# Shaping a minibinder against an NlpC/P60 domain-containing protein

This site on an NlpC/P60 domain-containing protein poses a mixed chemical problem. Its aromatic and aliphatic side chains lie beside backbone polar groups and an arginine, so a binder must cover greasy surface while compensating any polar atoms it pulls away from water. Every structure and binding effect described here, however plausible, is computed rather than measured.

Target sequence: MTARDSRLHAFRPDLADARLQGEVTAERFVAGRPARISASVADVRKAPRPDSGLNTQLLFGDEVVVFEETEGFAWLQAERDGYVGYVSSGDLAPRGAEPTHVVTALRSFVYPGPDMKSPRNGQLSIGSQVTVTGFAETRGTRYGLLPSGEAVVLQHLAPLGAKSDDFVAVAERLIDTPYLWGGFSAFGIDCSGLVQLSMRMTGRKVLRDSDMQEASLGTPVDAGAEFSQLRRGDLVFWKGHVAIMTDGENMIHANGHTMTVAREGLRQAIDRIGYLYGGPTSFRRP

Starting binder sequence: GTEEDRRRHEVDVQFSQLITEAEEGKANGDRETFKRALAEARELVEKYKDVIIAKKAYKIVDKVES

A model of the two together, with the target as the first chain:
Amino acid sequence: MTARDSRLHAFRPDLADARLQGEVTAERFVAGRPARISASVADVRKAPRPDSGLNTQLLFGDEVVVFEETEGFAWLQAERDGYVGYVSSGDLAPRGAEPTHVVTALRSFVYPGPDMKSPRNGQLSIGSQVTVTGFAETRGTRYGLLPSGEAVVLQHLAPLGAKSDDFVAVAERLIDTPYLWGGFSAFGIDCSGLVQLSMRMTGRKVLRDSDMQEASLGTPVDAGAEFSQLRRGDLVFWKGHVAIMTDGENMIHANGHTMTVAREGLRQAIDRIGYLYGGPTSFRRP
Amino acid sequence: GTEEDRRRHEVDVQFSQLITEAEEGKANGDRETFKRALAEARELVEKYKDVIIAKKAYKIVDKVES
Repeated sequence: MTARDSRLHAFRPDLADARLQGEVTAERFVAGRPARISASVADVRKAPRPDSGLNTQLLFGDEVVVFEETEGFAWLQAERDGYVGYVSSGDLAPRGAEPTHVVTALRSFVYPGPDMKSPRNGQLSIGSQVTVTGFAETRGTRYGLLPSGEAVVLQHLAPLGAKSDDFVAVAERLIDTPYLWGGFSAFGIDCSGLVQLSMRMTGRKVLRDSDMQEASLGTPVDAGAEFSQLRRGDLVFWKGHVAIMTDGENMIHANGHTMTVAREGLRQAIDRIGYLYGGPTSFRRP
Repeated sequence: GTEEDRRRHEVDVQFSQLITEAEEGKANGDRETFKRALAEARELVEKYKDVIIAKKAYKIVDKVES
């Protein structure tokens, strides 16, 4: 990617990020306003309408820069991967205190107080970031307390900066997660979202869409005769699709055939999806 | 490309369902389901031939039919 991609740079004919002044043409340039995602999962849409297509999602605690807010939608850029789009204003809050913990369980709940017998207020996906301001224990279960007084089971959290050693293992834990076009959570995920989320848990910054990943992630690999040179952690790309090798013969991907994150033999997948995508376009080693 | 990728995903979902339905109809002796699912699969291939490789899709349908 060598041209200015509007998925990764905040510019429109009428408005652009002030940091792009002199680089793009726009009627106005504005400094962005920092904000944080306060919804469990926030949809990032192509247009400022609730029926607009889903491009990606942001998780609780993700940081953004807002360039415009009108009629219930914010036009913003995510800080982690640079993705630009429209998010409901109701999904945003001021940043406040910095996050202290990351959700490492696939899914967790937010309780009104430190008691799992309470009705839940919400849920969090793996990869979400929370600010823990205190701790409590009820009937042997420990909780992290949020600034609101709400609570998350402490065992579902790790200190911010904790990292998994193996992104493929994270992806394997996500088996049976439903496929969601544009999805980026343990509640629903797409093919490139699986790569991005699993690698997030290892501390690696990864671009969102499969074409961006094919252009930038890792180094090219020659798969060799009968794919004999591929190994666990290699990525297999098609035009518009990506999968993760789990060993020398098998892969994992979020796919339309099962509508889930699922395992599949590489050769079986190539045969099955060839009518959709043709053959693999490249192999990359992260 | 995003619209093309979305349409390709729609085919992946629908074609997989129809092929599975045809295979189950064949295995169960349900000739009506078998014939209907294969006919619908062929129609789906024609509808989406601008974003898929129709020759390969027809080969899949033919294999199930045989």

The binder has 66 residues, so every three-digit residue number belongs to the target. Binder helix 1 runs from the target's Y179 and W181 past G256 and H257 to Y275 and L276, while a binder loop and helix 3 also meet Y275. Each variant is built on, and compared with, the best design so far, called the template.

## 1. V51I

Binder loop residue V51 only grazes the target's L276. According to the structural model, V51I leaves binding essentially unaffected. Isoleucine makes the same marginal contact, so its extra carbon probably finds little to cover. The template keeps V51.

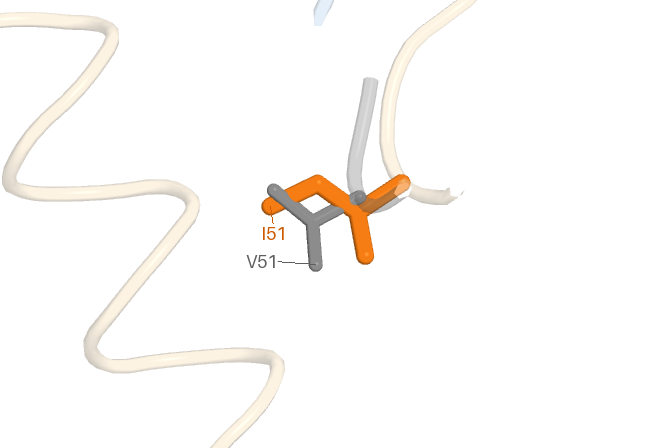
V51I is shown with the old side chain gray and the new one orange; target residues, blue in close-ups, are too distant to appear. These views use one predicted model apiece and draw its polar contacts as dashes; the description keeps to bonds found in a majority of the models.

## 2. H9Q

H9, on helix 1, rests against the target's Y179 and W181. Should H9Q be adopted, the target is expected to be held about equally tightly. Glutamine keeps both contacts and adds a hydrogen bond to Y179, which may only repay the cost of shedding water. H9 stays.

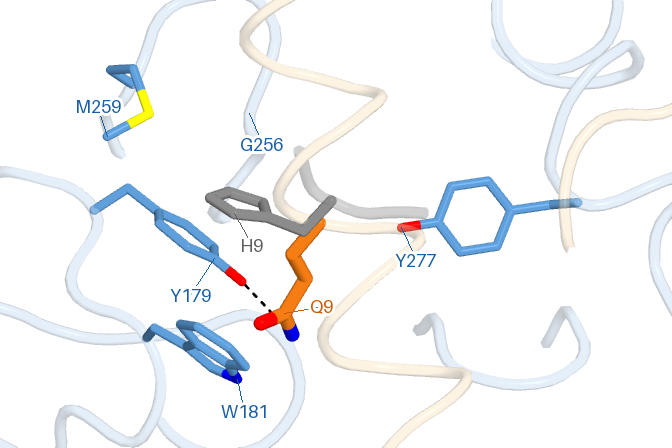
H9Q is shown with target Y179, W181, G256, M259 and Y277.

## 3. D5T and I60M

D5 on helix 1 touches W181, and I60 on helix 3 touches Y275. Compared with the template, D5T with I60M is predicted to reduce affinity. The variant cannot be placed reliably on the target, so contacts cannot explain the loss. Neither mutation is kept.

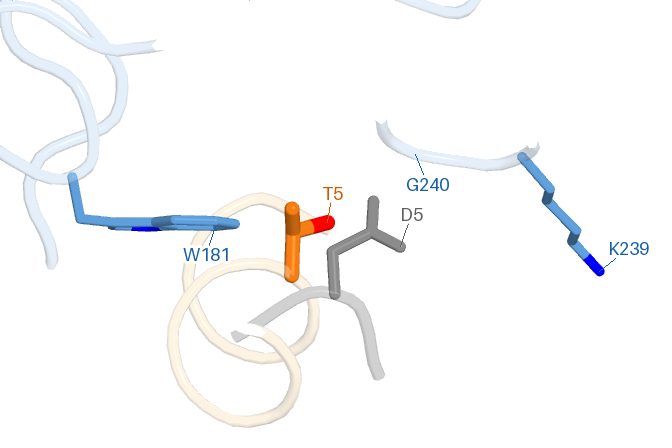
D5T is overlaid on the template pose near target W181, K239 and G240.

## 4. R8L and F15A

On helix 1, R8 hydrogen-bonds to the L276 backbone and lies against L276 and Y277, while F15 meets Y275. This variant's predicted grip is far looser than before, and no dependable binding geometry emerges. Leucine's side chain cannot donate a hydrogen bond and alanine has no ring, so either loss could be responsible. Both mutations are dropped.

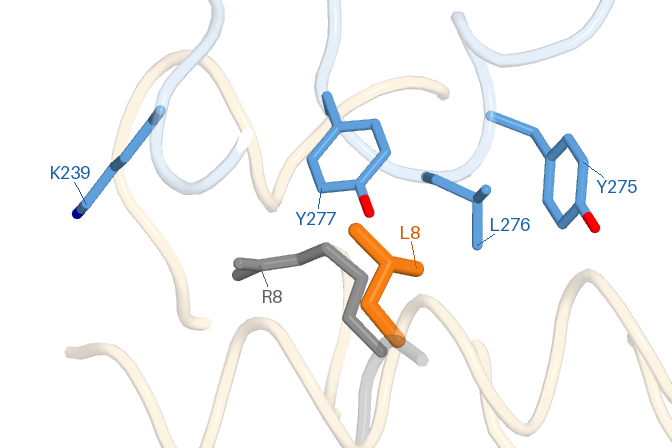
R8L is overlaid on the template pose near target K239, Y275, L276 and Y277.

## 5. I53S and A57L

Loop residue I53 touches Y275, and their backbones share a hydrogen bond. A57 on helix 3 contacts the same tyrosine. In the model, I53S with A57L greatly decreases binding, and the bound arrangement is uncertain. Serine may remove useful nonpolar surface, or leucine may crowd Y275. The template is unchanged.

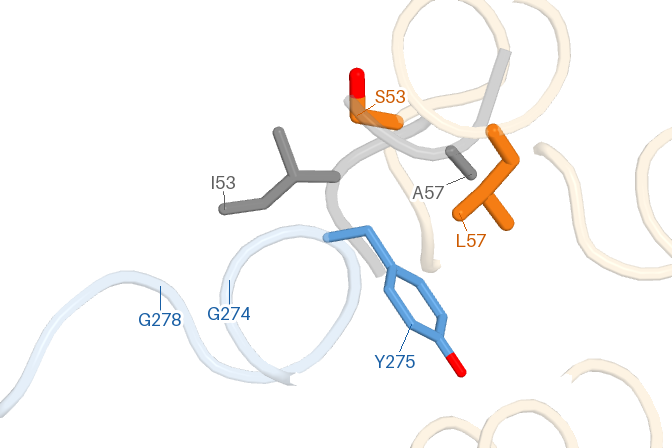
I53S and A57L are shown with target G274, Y275 and G278.

## 6. D12Y and A57E

D12 on helix 1 forms a salt bridge with R272, hydrogen-bonds to the G256 and H257 backbone, and touches G256 and L276. A57 sits against Y275. With D12Y and A57E, the target is expected to be held much more weakly. No trustworthy pose results, but tyrosine cannot form the salt bridge, and glutamate brings bulk and charge to a nonpolar contact. Either could hurt, and neither is retained.

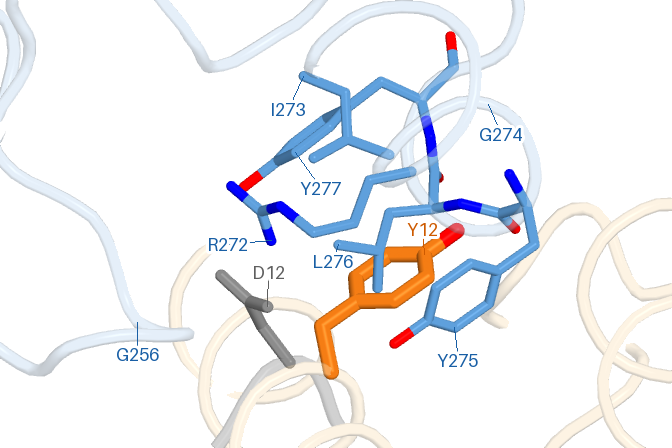
D12Y is overlaid on the template pose near target G256, R272, Y275 and L276.

## 7. F15I

The binder's F15 leans on Y275. F15I alone is predicted to reduce affinity sharply, leaving no reliable placement. Since isoleucine is also hydrophobic, greasiness seems insufficient here, and the flat ring probably matters. F15 remains.

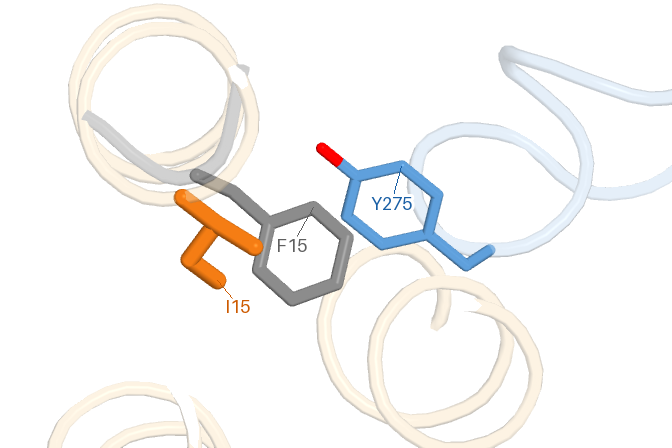
F15I is overlaid on the template pose beside target Y275.

## 8. H9F and K56L

H9 contacts Y179 and W181, while K56 on helix 3 lies against Y275. With H9F and K56L, the modelled grip is tighter than before. F9 keeps both aromatic neighbours and also reaches G256 and M259, and L56 still touches Y275. Both mutations put nonpolar side chains against aromatic surface, which probably makes burial cheaper, although their contributions cannot be separated. This variant becomes the template.

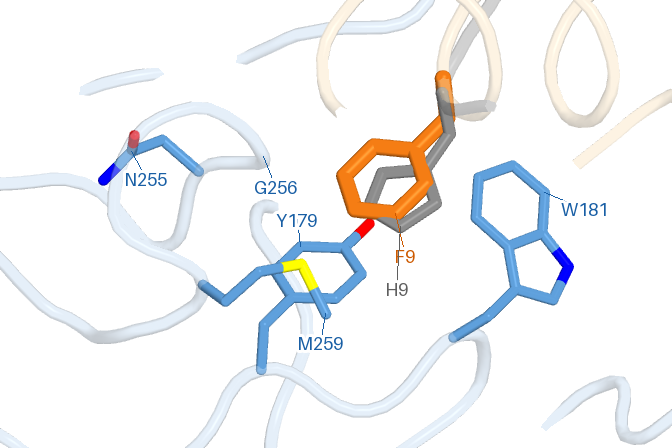
H9F is shown with target Y179, W181, N255, G256 and M259.

## 9. V11Y and S16L

On helix 1, V11 touches L276, and S16 contacts and hydrogen-bonds to H257. According to the model, V11Y with S16L decreases binding severely. The new contacts cannot be assigned with confidence. Tyrosine may be too large beside L276, while leucine gives up serine's hydrogen-bonding hydroxyl. Both are discarded.

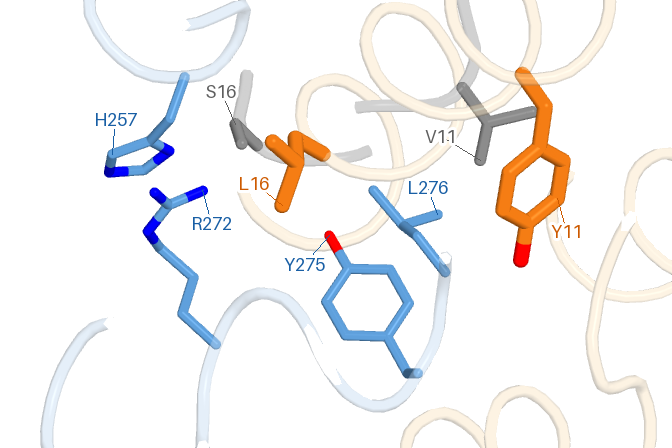
V11Y and S16L are shown with target H257, R272, Y275 and L276.

## 10. R6Y and K59E

R6 on helix 1 lies against W181, whereas K59 on helix 3 has no consistent target contact. Should R6Y and K59E be adopted, the target is predicted to be held more tightly. Y6 still meets W181, and E59 likewise lacks a stable partner. Contact between two rings might help, as might the altered charge, but the contacts do not settle it. Both mutations enter the template.

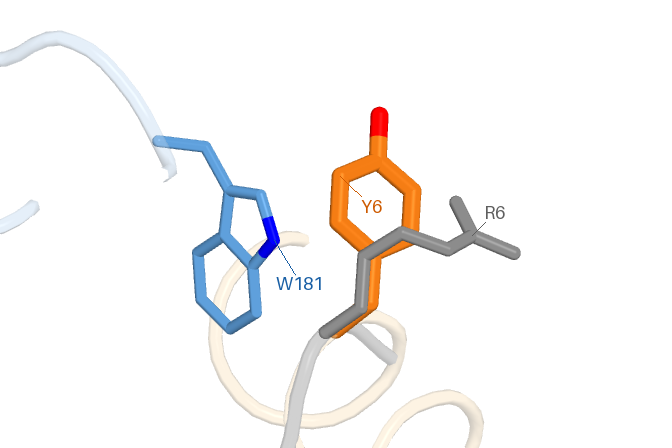
R6Y is shown beside target W181.

## 11. A57M

The binder's A57 presents just a methyl group to Y275. Relative to the template, A57M is predicted to lower affinity greatly. Methionine still touches Y275, but binder V11 loses its contact with L276. This suggests a tight space where extra bulk shifts the binder, consistent with the variants containing A57L and A57E. Alanine stays.

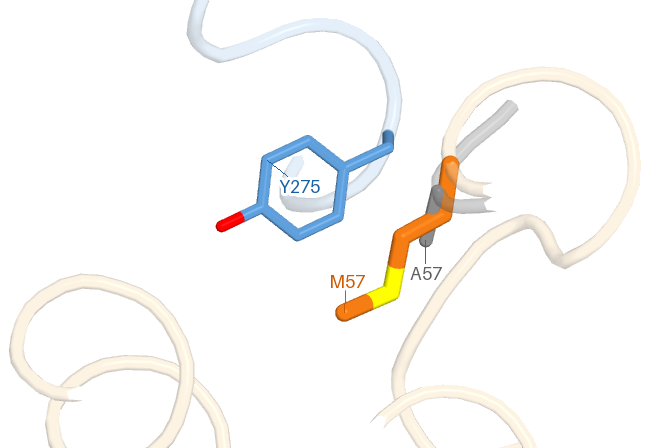
A57M is shown beside target Y275.

## 12. F9Y and V13A

F9 contacts Y179, W181, G256 and M259, and V13, a helical turn away, touches G256. This variant's computed grip is much looser. Y9 hydrogen-bonds to Y179 and H241 and trades M259 for N255, while A13 scarcely reaches G256. Elsewhere, D5 gains contact with W181 and D12 a hydrogen bond to the H257 backbone, but V11 loses L276.

The added hydrogen bonds apparently fail to offset a cost, perhaps from burying the hydroxyl or thinning the packing at position 13. Neither mutation is carried forward.

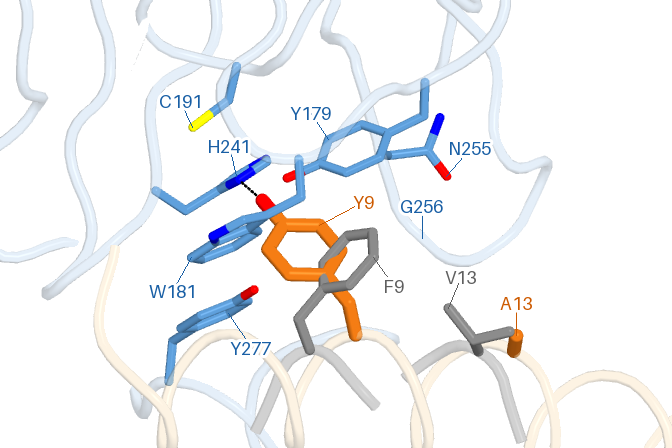
F9Y and V13A are shown with target residues including Y179, W181, H241, N255 and G256.

## 13. F15S

The template's F15 sets its ring against Y275. The structural model indicates that F15S decreases binding. Serine hydrogen-bonds to Y275 and binder E59 now touches that residue, but A57 loses Y275 and D12 loses L276. Binder R8 also approaches the target's similarly charged K239. Removing the ring seems to unsettle the surrounding interface, so F15 is kept.

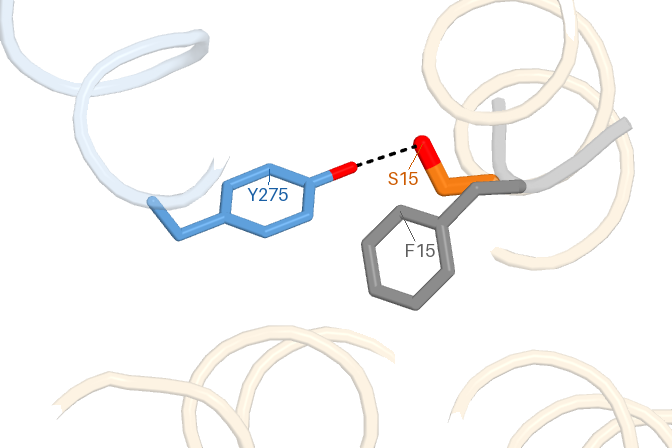
F15S is shown beside target Y275.

## 14. D12E

In the current template, D12 pairs with R272, touches G256 and L276, and hydrogen-bonds to the backbone of G256 alone. With D12E, the target is expected to be held more tightly. Glutamate preserves these interactions and adds the H257 backbone hydrogen bond seen in the starting design. Its extra methylene probably lets the same charge reach its partners more comfortably. E12 joins the template.

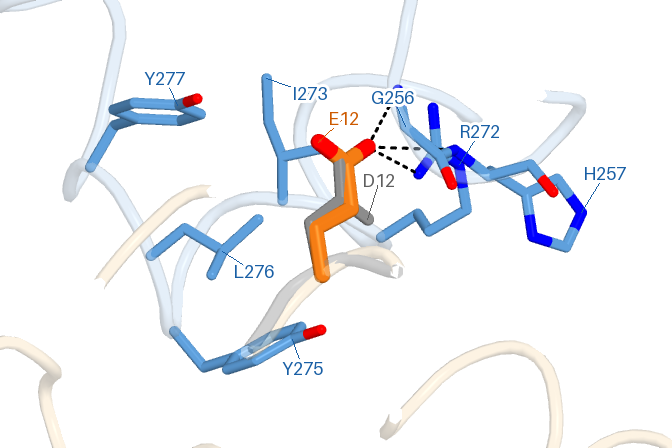
D12E is shown with target residues including G256, H257, R272 and L276.

## 15. Y6R and I53V

Y6 touches W181, and I53 meets Y275 through both packing and a backbone hydrogen bond. Together, Y6R and I53V are predicted to roughly preserve affinity. Both new residues keep those contacts, while binder I52 switches from Y275 to L276. Unless the two mutations offset each other, position 6 does not require a ring. The template stands.

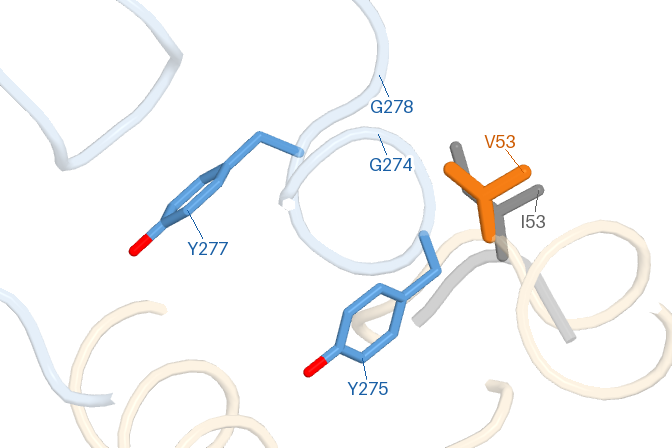
I53V is shown with target G274, Y275, Y277 and G278.

## 16. R8N and E12L

R8 hydrogen-bonds to the L276 backbone, while E12 engages R272 and the backbone of G256 and H257. The predicted grip with R8N and E12L is far looser, and the model finds no convincing pose. Asparagine may be too short to replace arginine, and leucine can make none of the carboxylate's polar interactions. Both are set aside.

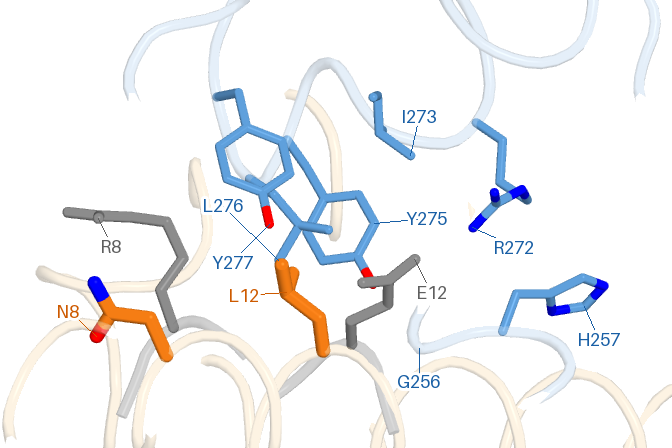
R8N and E12L are overlaid on the template pose near target G256, H257, R272, L276 and Y277.

## 17. V13F and I53V

V13 touches G256, and I53 sits against Y275. According to the model, V13F with I53V decreases binding. F13 adds contact with M259 and a backbone hydrogen bond to G256, V53 keeps its Y275 interactions, and E12 gains packing against H257. These gains do not explain the loss. Because I53V was tolerated alongside Y6R, the bulky F13 is the likelier cause, though it is not isolated. Neither mutation is adopted.

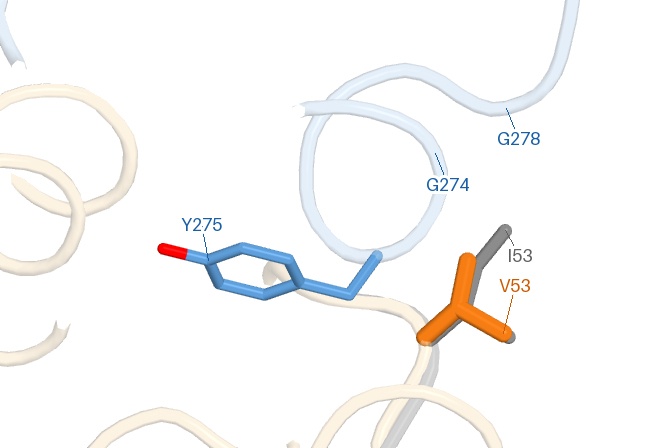
I53V is shown with target G274, Y275 and G278.

## The resulting design

The best design carries R6Y, H9F, D12E, K56L and K59E. It is predicted to bind far better than the start, with a confidently modelled interface.

Final binder sequence: GTEEDYRRFEVEVQFSQLITEAEEGKANGDRETFKRALAEARELVEKYKDVIIAKLAYEIVDKVES

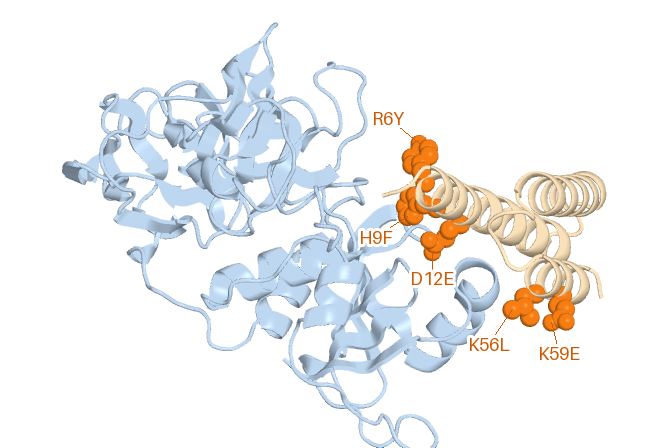
The final complex shows the target in pale blue and the binder in pale orange, with mutated side chains as orange spheres.

## What this target wants from a binder

The predictions favor an acidic residue at binder position 12, facing target R272 and the G256 and H257 backbone, with glutamate preferred over aspartate. Nearby, they support retaining the hydrogen-bonding R8 and S16 and the compact V11 and V13, although these were changed only in paired mutations.

Against target Y179 and W181, the favored design has phenylalanine at binder position 9, while position 6 appears to accept tyrosine or arginine. Around target Y275, the predictions favor a ring at 15 and a tiny side chain at 57, accompanied by aliphatic residues at 52, 53, 56 and 60. The gain from F9 and L56 is known only jointly.

The changes to avoid are removing the ring at 15, enlarging 57 and, probably, losing the charge at 12. An added hydrogen bond is not enough on its own, since predicted affinity can stay level or fall despite it, particularly when nearby packing is lost.